Q: What is the target, and where does the binder sit?

A: It is a bacterial DUF4145 domain-containing protein. A 65-residue minibinder lies across a mostly helical surface that mixes hydrophobic and charged side chains. The structures and binding effects here, however believable, are computed rather than measured.

Q: The target sequence is: MTNKVQQRFNDLKEFSDRVSSSSHTVHSQYTGSDTYVDSELLLQWLTKTENLIVSVCGENSTYFEAFTEAKKISSFETNQSVFNRLKSIFTAIKEDYENGYLVSYKSLIQADLFDSELEQAKELLTSGYTTAAAVIAGTVLETSLRELCERSSIPKGKMDKMNADLAKHGVYNSIQQKAITAMAGIRNSAAHGKVDEFIKDDVTNMISNIESFLIKHLN

The starting binder, our first reference, is: MSAKEQYKKLVEEFEENSDSMSPEEKLDHYKKIRRYLVEIVYQGGDDAFTEEMFEAFDKVAYDVF

Computed backbone of the complex, before any changes:
């Protein structure tokens, strides 16, 4: 089954074809020929498409800005040309969504998610649940390494490999690489129930180090 | 239904349906799964959440992030 967002893109593509099919030419002996689409269909399609763009890309995206500008009609054009511009922008957004290229919106969601996950880890740690705190913090660390690899055109993989490759490519130095290796060790010990291999202070320092790492490298 | 049963159900739903989920739907599922992880830990402590459950959590996070 196609997911809800992909289905909405597909439905609006089909709707755009209905708008295109409403195209008709009006002939005037004074102004020549002008081409129009059905204005009610265009308004319905536009309203639904704008909602989807905001939902997927956000109100502050360049996609939403471009769509908003493209809605503006001049006295030298018809609603056919406005529709053509809007459909082109919609098509570009649909292709970028399907290919996973909506990086700026993804990056904003990831930043908010990292903050909320580290706050959860701190709450667990304060409540005495050191093992769970270490696992959640370790998930943030591994995910941040995957994002850095993607930004640096380094293949994603196992955490040890990504860490070594990021240091080799100069994204960070060998001191940072060793710190990440130690934090990965804490997370692995926690996940395997080896609770005698770390203490609460180790996880406190781990969370603090991850916060500093995110600020330095992913902000 | 218990927090563990809710966790298992959500993980199974994610594994079964993730290929058809949007990025937003995946994120919503992840947040629910993490919420139940936390609830399990608060109810039963660190020992209540098994290595198998941590591994499942990591697989969901890997797909989502």
């Amino acid at each position: 089954m196609t997911n809800k967002v992909q289905q909405r893109f597909n439905d609006l593509k089909e709707f755009s074809d209905r708008v295109s099919s409403s195209s008709h030419t009006v002939h005037s002996q004074y102004t020549g020929s002008d081409t129009y689409v059905d204005s009610e269909l265009l308004l319905q399609w536009l309203t639904k498409t704008e909602n989807l763009i905001v939902s997927v890309c956000g109100e502050n995206s360049t996609y939403f800005e471009a769509f908003t500008e493209a809605k503006k009609i001049s006295s030298f054009e018809t609603n056919q040309s406005v529709f053509n511009r809007l459909k082109s922008i919609f098509t570009a957004i649909k292709e970028d969504y399907e290919n996973g290229y909506l990086v700026s919106y993804k990056s904003l969601i990831q930043a908010d998610l990292f903050d909320s996950e580290l706050e959860q880890a701190k709450e667990l740690l304060t409540s005495g649940y050191t093992t769970a705190a270490a696992v959640i913090a370790g998930t943030v660390l591994e995910t941040s390494l995957r994002e850095l690899c993607e930004r640096s055109s380094i293949p994603k993989g196992k955490m040890d490999k990504m860490n070594a490759d990021l240091a080799k490519h100069g994204v960070y130095n060998s001191i940072q690489q060793k710190a990440i290796t130690a934090m990965a060790g804490i997370r692995n010990s926690a996940a395997h129930g080896k609770v005698d291999e770390f203490i609460k202070d180790d996880v406190t320092n781990m969370i603090s180090n991850i916060e500093s790492f995110l600020i330095k490298h992913l902000n | 239904m218990s927090a563990k049963e809710q966790y298992k159900k959500l993980v199974e739903e994610f594994e079964e349906n993730s290929d058809s989920m949007s990025p937003e739907e995946k994120l919503d599922h992840y947040k629910k799964i993490r919420r139940y992880l936390v609830e399990i830990v608060y109810q039963g402590g660190d020992d209540a959440f098994t290595e198998e459950m941590f591994e499942a959590f990591d697989k969901v996070a890997y797909d989502v992030f």

What does the double swap Asp58Gln/Tyr62Glu do to the binder?

A: In helix 3, Asp58 hydrogen-bonds to target Thr139 and pairs with Arg187, while binder Tyr62 rests on target Arg146. The change is predicted to be neutral, so the reference stays. Gln58 bonds to target Glu142 and Arg187, but Glu62 brings negative charge near Glu142, perhaps cancelling any gain.

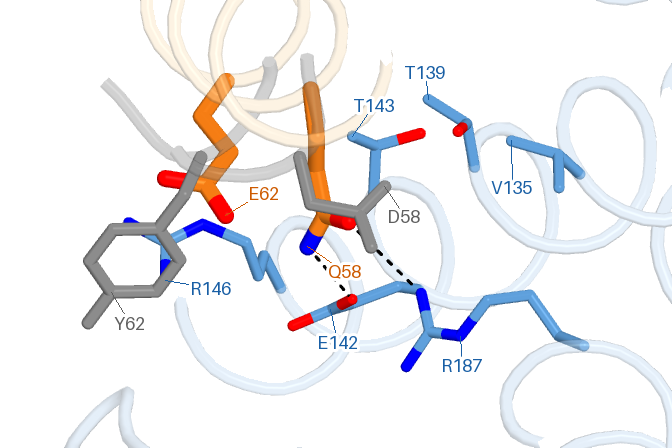
Asp58Gln/Tyr62Glu near target Glu142, Arg146 and Arg187, with old side chains gray, new ones orange and target residues blue. Each close-up shows one of several predicted models, with close polar atoms joined by dashes; the description keeps to bonds found in a majority of the models.

Q: What about Glu24Lys?

A: Glu24, in helix 2, only grazes target Ser55. Computed binding goes up, and this becomes the reference. Lys24 lies against target Glu98 and Asn99, bonding backbone to backbone with the latter, while binder Ser22 and Pro23 reach target Tyr101. A positive charge probably suits the acidic Glu98 better.

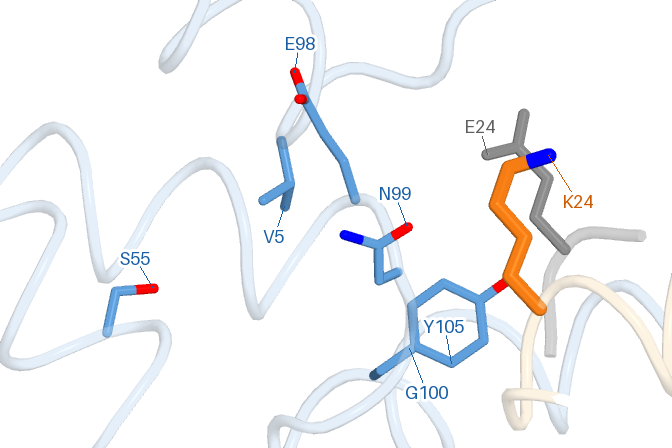
Glu24Lys with target Ser55, Glu98 and Asn99.

Q: And Lys31Met?

A: Lys31, in helix 2, has no stable partner on the target. Predicted binding is about level, and the swap is dropped. Methionine only brushes target Leu113, Ser116 and Glu117, apparently burying too little surface to matter.

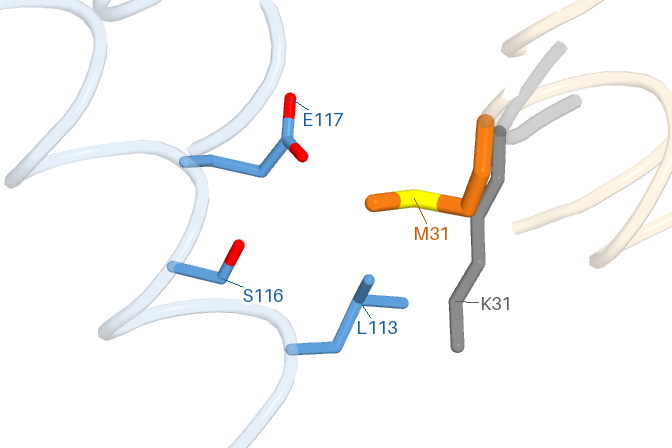
Lys31Met beside target Leu113, Ser116 and Glu117.

Q: What happens with Phe57Ala?

A: Phe57, in helix 3, presses against target Thr139. The swap is expected to reduce affinity greatly and is not kept. Alanine makes no lasting contact, and binder Leu27 and Tyr30 also lose packing. The ring likely fills space that helps seat both helices.

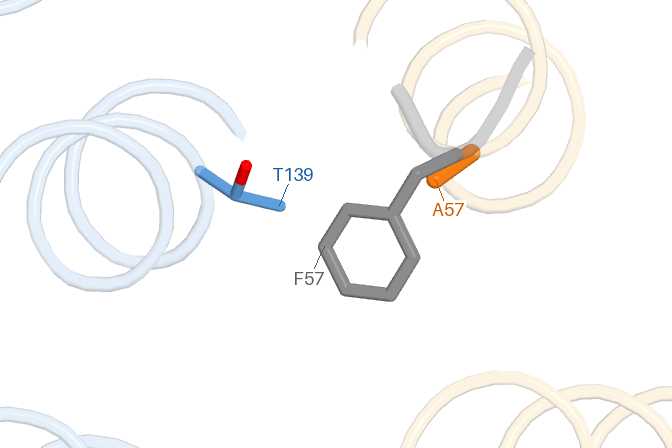
Phe57Ala with target Thr139.

Q: How does Arg34Leu/Tyr42Ile fare?

A: In helix 2, Arg34 forms a salt bridge with target Glu117 and a hydrogen bond to Gln120, while binder Tyr42 covers target Leu124 and Tyr129. The pair comes out far behind in the prediction and is discarded. Leu34 touches target Glu117 and Ile136 without those polar bonds, and Ile42 hardly reaches its partners. Either loss could be responsible.

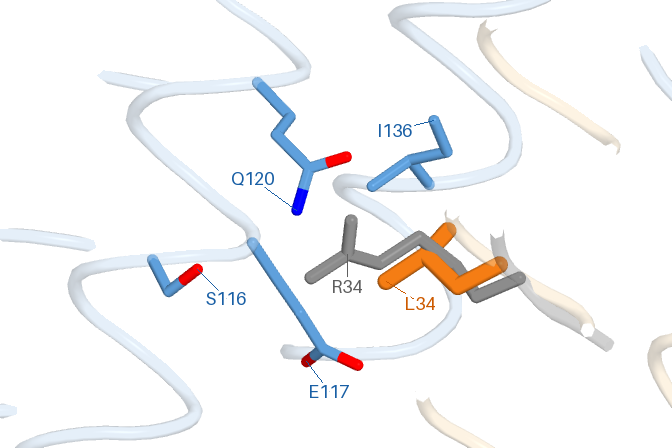
Arg34Leu among target Glu117, Gln120 and Ile136.

Q: What about Asp58Asn/Phe65Tyr?

A: Asp58 pairs with target Arg187 but lies near the like-charged Glu142. The binder's terminal Phe65 contacts target Leu113, Phe114 and Thr143. This round is computed to be neutral, leaving the reference alone. Asn58 keeps a bond to target Thr139 while shedding both attraction and repulsion, which may balance, and Tyr65 preserves the aromatic packing.

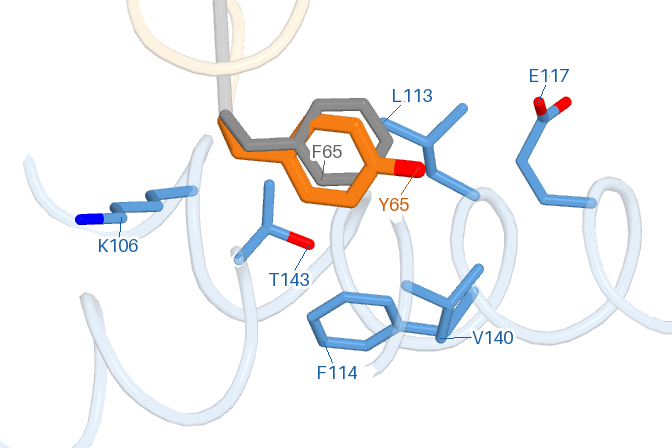
Phe65Tyr with target Leu113, Phe114 and Thr143.

Q: And Ala61Lys/Tyr62Arg?

A: Ala61, in helix 3, scarcely reaches target Thr139 and Thr143, and Tyr62 bonds to target Arg146. The pair is predicted to be beneficial and is carried forward. Lys61 forms a salt bridge with target Glu117 and a hydrogen bond to Thr143. Binder Arg62 pairs with target Glu142, despite the nearby Arg187. Matching these acidic residues probably helps, though neither swap is tested alone.

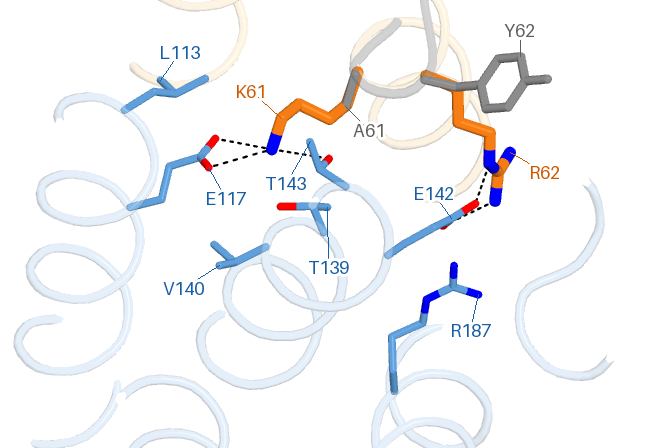
Ala61Lys/Tyr62Arg with target Glu117, Glu142, Thr143 and Arg187.

Q: What does Lys31Phe/Phe57Ser do?

A: Lys31 skims target Leu113, and Phe57 still rests on target Thr139. Computed binding goes down sharply, so neither swap stays. Phe31 gains packing against Leu113, but Ser57 loses hold of the target. Given the earlier alanine result, the missing ring at 57 is the likelier cause.

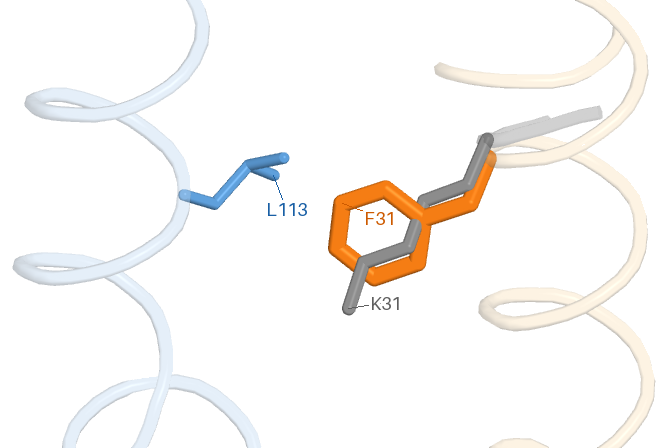
Lys31Phe beside target Leu113.

Q: How about Leu27Trp/Gly45Val?

A: Leu27, in helix 2, sits against target Ile109 and Leu113, while the binder's loop residue Gly45 grazes target Tyr129. The pair is computed to be strongly unfavorable and is set aside. No reliable bound arrangement emerges, so contacts cannot explain it. Tryptophan might be too bulky, or valine might strain the loop.

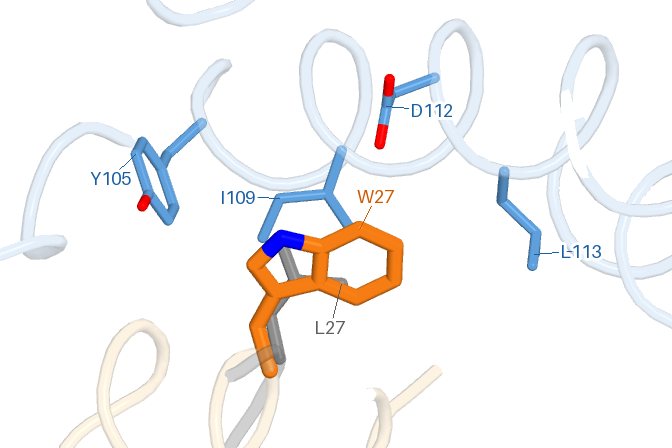
Leu27Trp with target Ile109 and Leu113.

Q: What comes of Arg35Lys/Asp58Ile?

A: Arg35, in helix 2, has no persistent target contact, and Asp58 now only brushes target Val135, Thr139 and Arg187. The pair is expected to enhance affinity and enters the reference. Lys35 stays uninvolved, whereas Ile58 packs against target Val135 and Arg187. Binder Phe54, Phe57 and Lys61 gain packing too, although Arg34 loses its salt bridge. A fuller hydrophobic patch is a plausible reason, but the swaps are not separated.

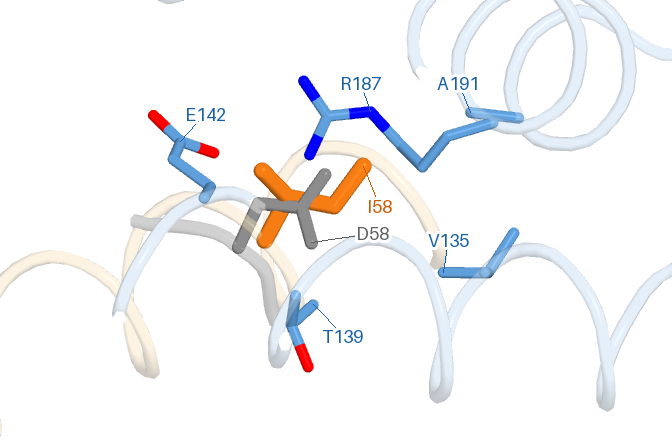
Asp58Ile near target Val135, Thr139 and Arg187.

Q: And Lys61Thr?

A: Lys61 engages target Glu117, Thr139 and Thr143. The prediction is about even, and lysine stays. Threonine keeps only the Thr139 contact, but binder Arg34 regains its salt bridge to target Glu117, which may compensate.

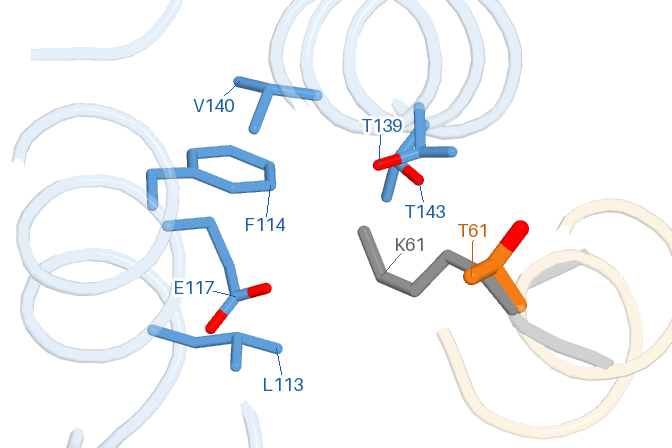
Lys61Thr with target Glu117, Thr139 and Thr143.

Q: What about Tyr30Gln/Arg34Tyr?

A: Tyr30, in helix 2, leans on target Leu113 and hydrogen-bonds to Glu117. Binder Arg34 bonds to target Ser116 and also touches Glu117. This round is predicted to be deleterious and is not adopted. Gln30 makes only faint contact, while Tyr34 lies against target Glu117, Gln120 and Ile136. Binder Val38 and Phe54 lose some packing, suggesting that relocating the ring disturbs the wider fit.

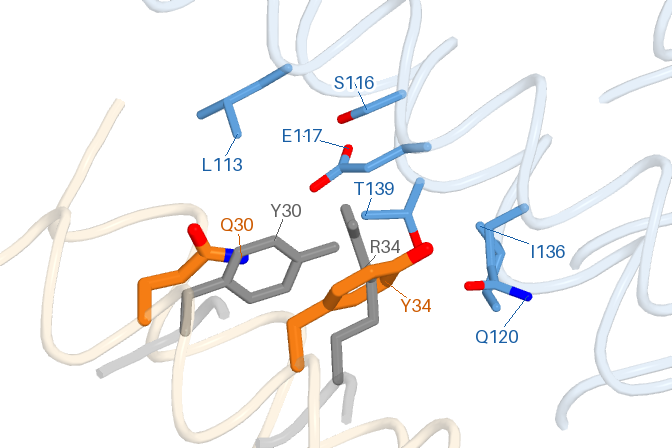
Tyr30Gln/Arg34Tyr among target Leu113, Glu117, Gln120 and Ile136.

Q: How does Gly45Ser/Phe65Ala fare?

A: Gly45 lightly touches target Tyr129, and Phe65 now lies on target Lys106, Ile109 and Leu113. Computed binding drops steeply, and the reference holds. The variant cannot be placed with confidence, so the cause is uncertain. Losing the terminal ring may matter, as may replacing the flexible glycine.

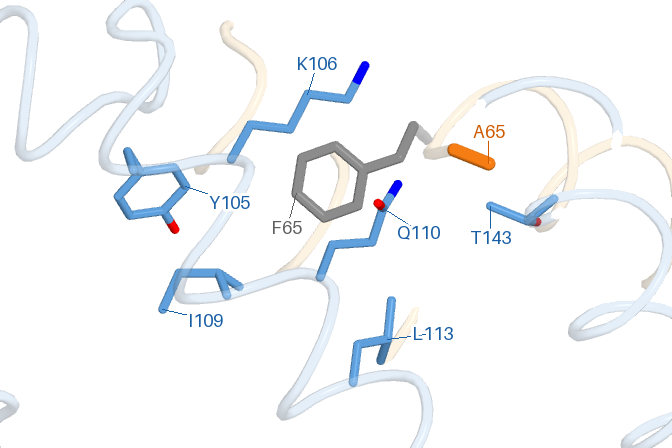
Phe65Ala, overlaid on the earlier design's pose, with target Lys106, Ile109 and Leu113.

Q: What does Tyr30Glu/Gly45Gln/Phe57Tyr do?

A: Tyr30 contacts target Leu113 and Glu117, Gly45 skims target Tyr129, and Phe57 meets target Ile136 and Thr139. The trio is predicted to be neutral and is not kept. Tyr57 still packs against Thr139, consistent with a ring being useful there, and Gln45 finds no stable partner. Glu30 sits near the like-charged target Glu117, and the contacts do not clearly explain why that is tolerated.

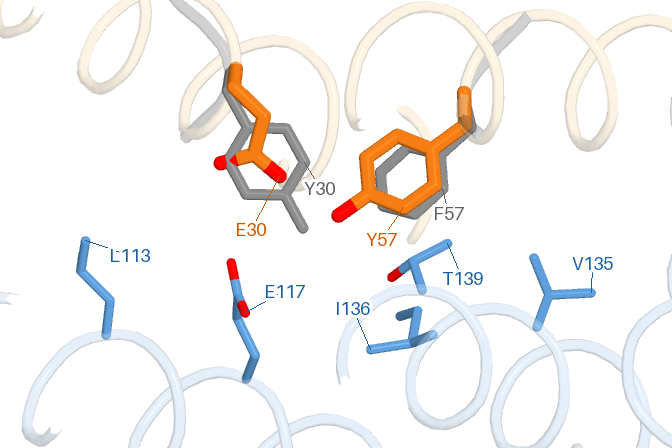
Tyr30Glu/Phe57Tyr with target Leu113, Glu117, Ile136 and Thr139.

Q: And Lys24Arg/Glu51Met?

A: Lys24 shares a backbone hydrogen bond with target Asn99, and Glu51, in helix 3, bonds to target His192. Expected affinity hardly moves, so the reference is unchanged. Arg24 retains the backbone bond, while Met51 touches His192 without a hydrogen bond, suggesting that bond adds little.

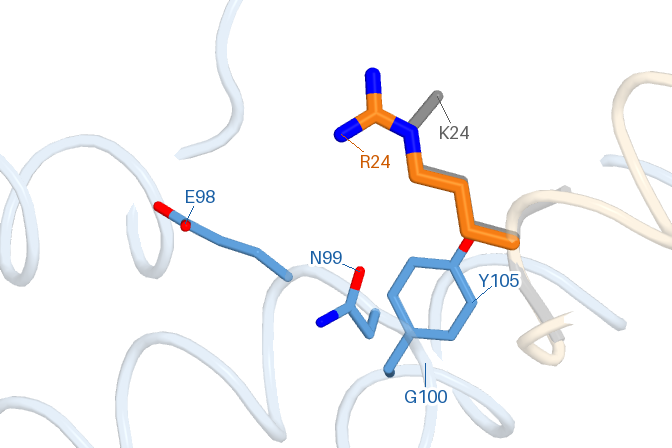
Lys24Arg near target Glu98, Asn99 and Gly100.

Q: What about Pro23Glu/Asp46Glu/Phe54Trp?

A: Pro23, in helix 2, touches target Gly100 and Tyr101. The binder's loop residue Asp46 hydrogen-bonds to the target backbone at Thr130, Thr131 and Ala132. Phe54, in binder helix 3, nestles among target Thr131, Ala132, Val135 and Ala191. The trio comes out ahead in the prediction and becomes the reference. Glu46 and Trp54 keep the same partners, while binder positions 22 to 24 lose contacts. The larger ring may fill its site better, but the contacts do not explain the gain or single out a swap.

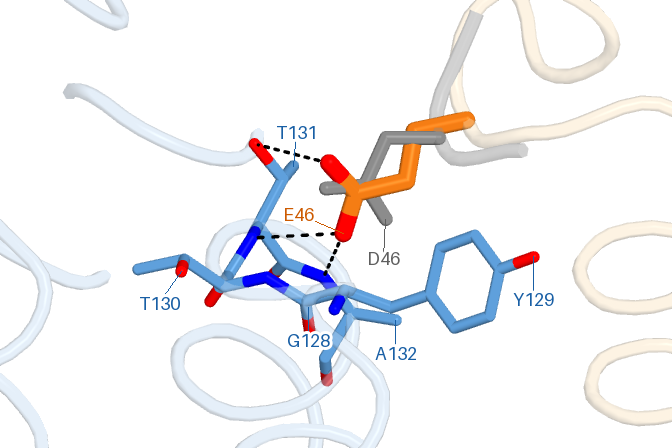
Asp46Glu with target Tyr129, Thr130, Thr131 and Ala132.

Q: What happens with Tyr42Leu/Glu51Pro?

A: Tyr42 covers target Leu124 and Tyr129 and bonds to Ser127, while binder Glu51 bonds to target His192. Computed binding stays about the same, and neither swap is kept. Leu42 retains only Tyr129, and Pro51 still touches His192. Renewed contact between binder Arg34 and target Gln120 may offset the losses.

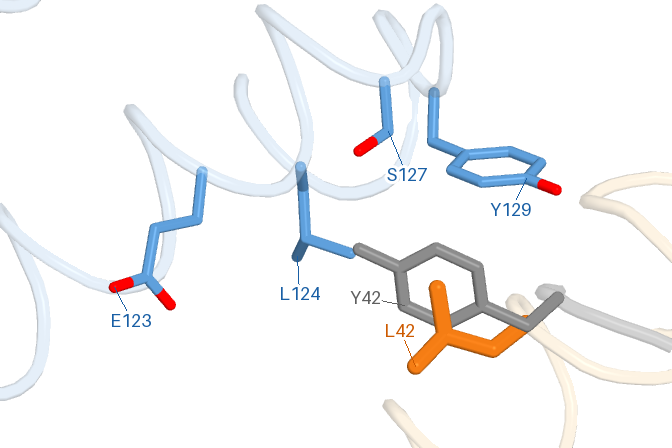
Tyr42Leu beside target Leu124, Ser127 and Tyr129.

Q: Which design is best overall?

A: The one carrying Pro23Glu/Glu24Lys/Arg35Lys/Asp46Glu/Phe54Trp/Asp58Ile/Ala61Lys/Tyr62Arg comes out far ahead of the start in the prediction, with a confidently modelled interface. Its sequence is: MSAKEQYKKLVEEFEENSDSMSEKEKLDHYKKIRKYLVEIVYQGGEDAFTEEMWEAFIKVKRDVF

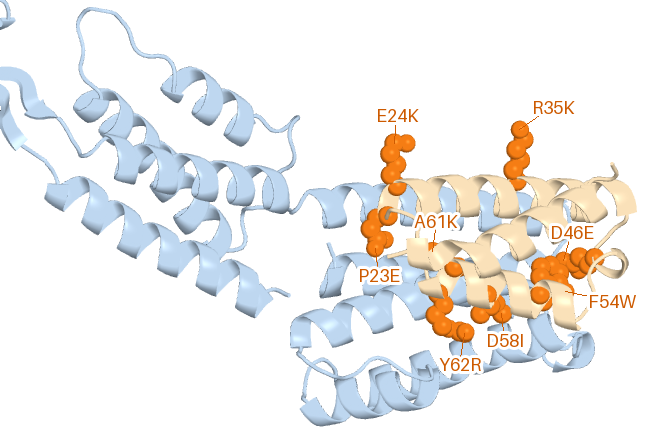
The final complex, with the target pale blue, the binder pale orange and side chains that differ from the start as orange spheres.

Q: So what does this target want from a binder?

A: The predictions favor a hydrophobic face on helix 3, with aromatic rings at binder positions 54 and 57 and isoleucine at 58, gathered around target Val135. Beside it, they favor positive side chains at 61 and 62 facing target Glu117 and Glu142, though threonine is tolerated at 61. Lysine at 24 is favored over glutamate, but its contacts do not persist.

The best design also keeps an acidic residue at 46 against the target backbone, binder Leu27 and Tyr30 on target Leu113, arginine at 34 and a ring at 65. Binder position 51 appears permissive.

The predictions argue most clearly against a small side chain at 57. They also discourage replacing Arg34, enlarging Leu27 or shrinking Phe65 on the binder, although those warnings come only from combined swaps.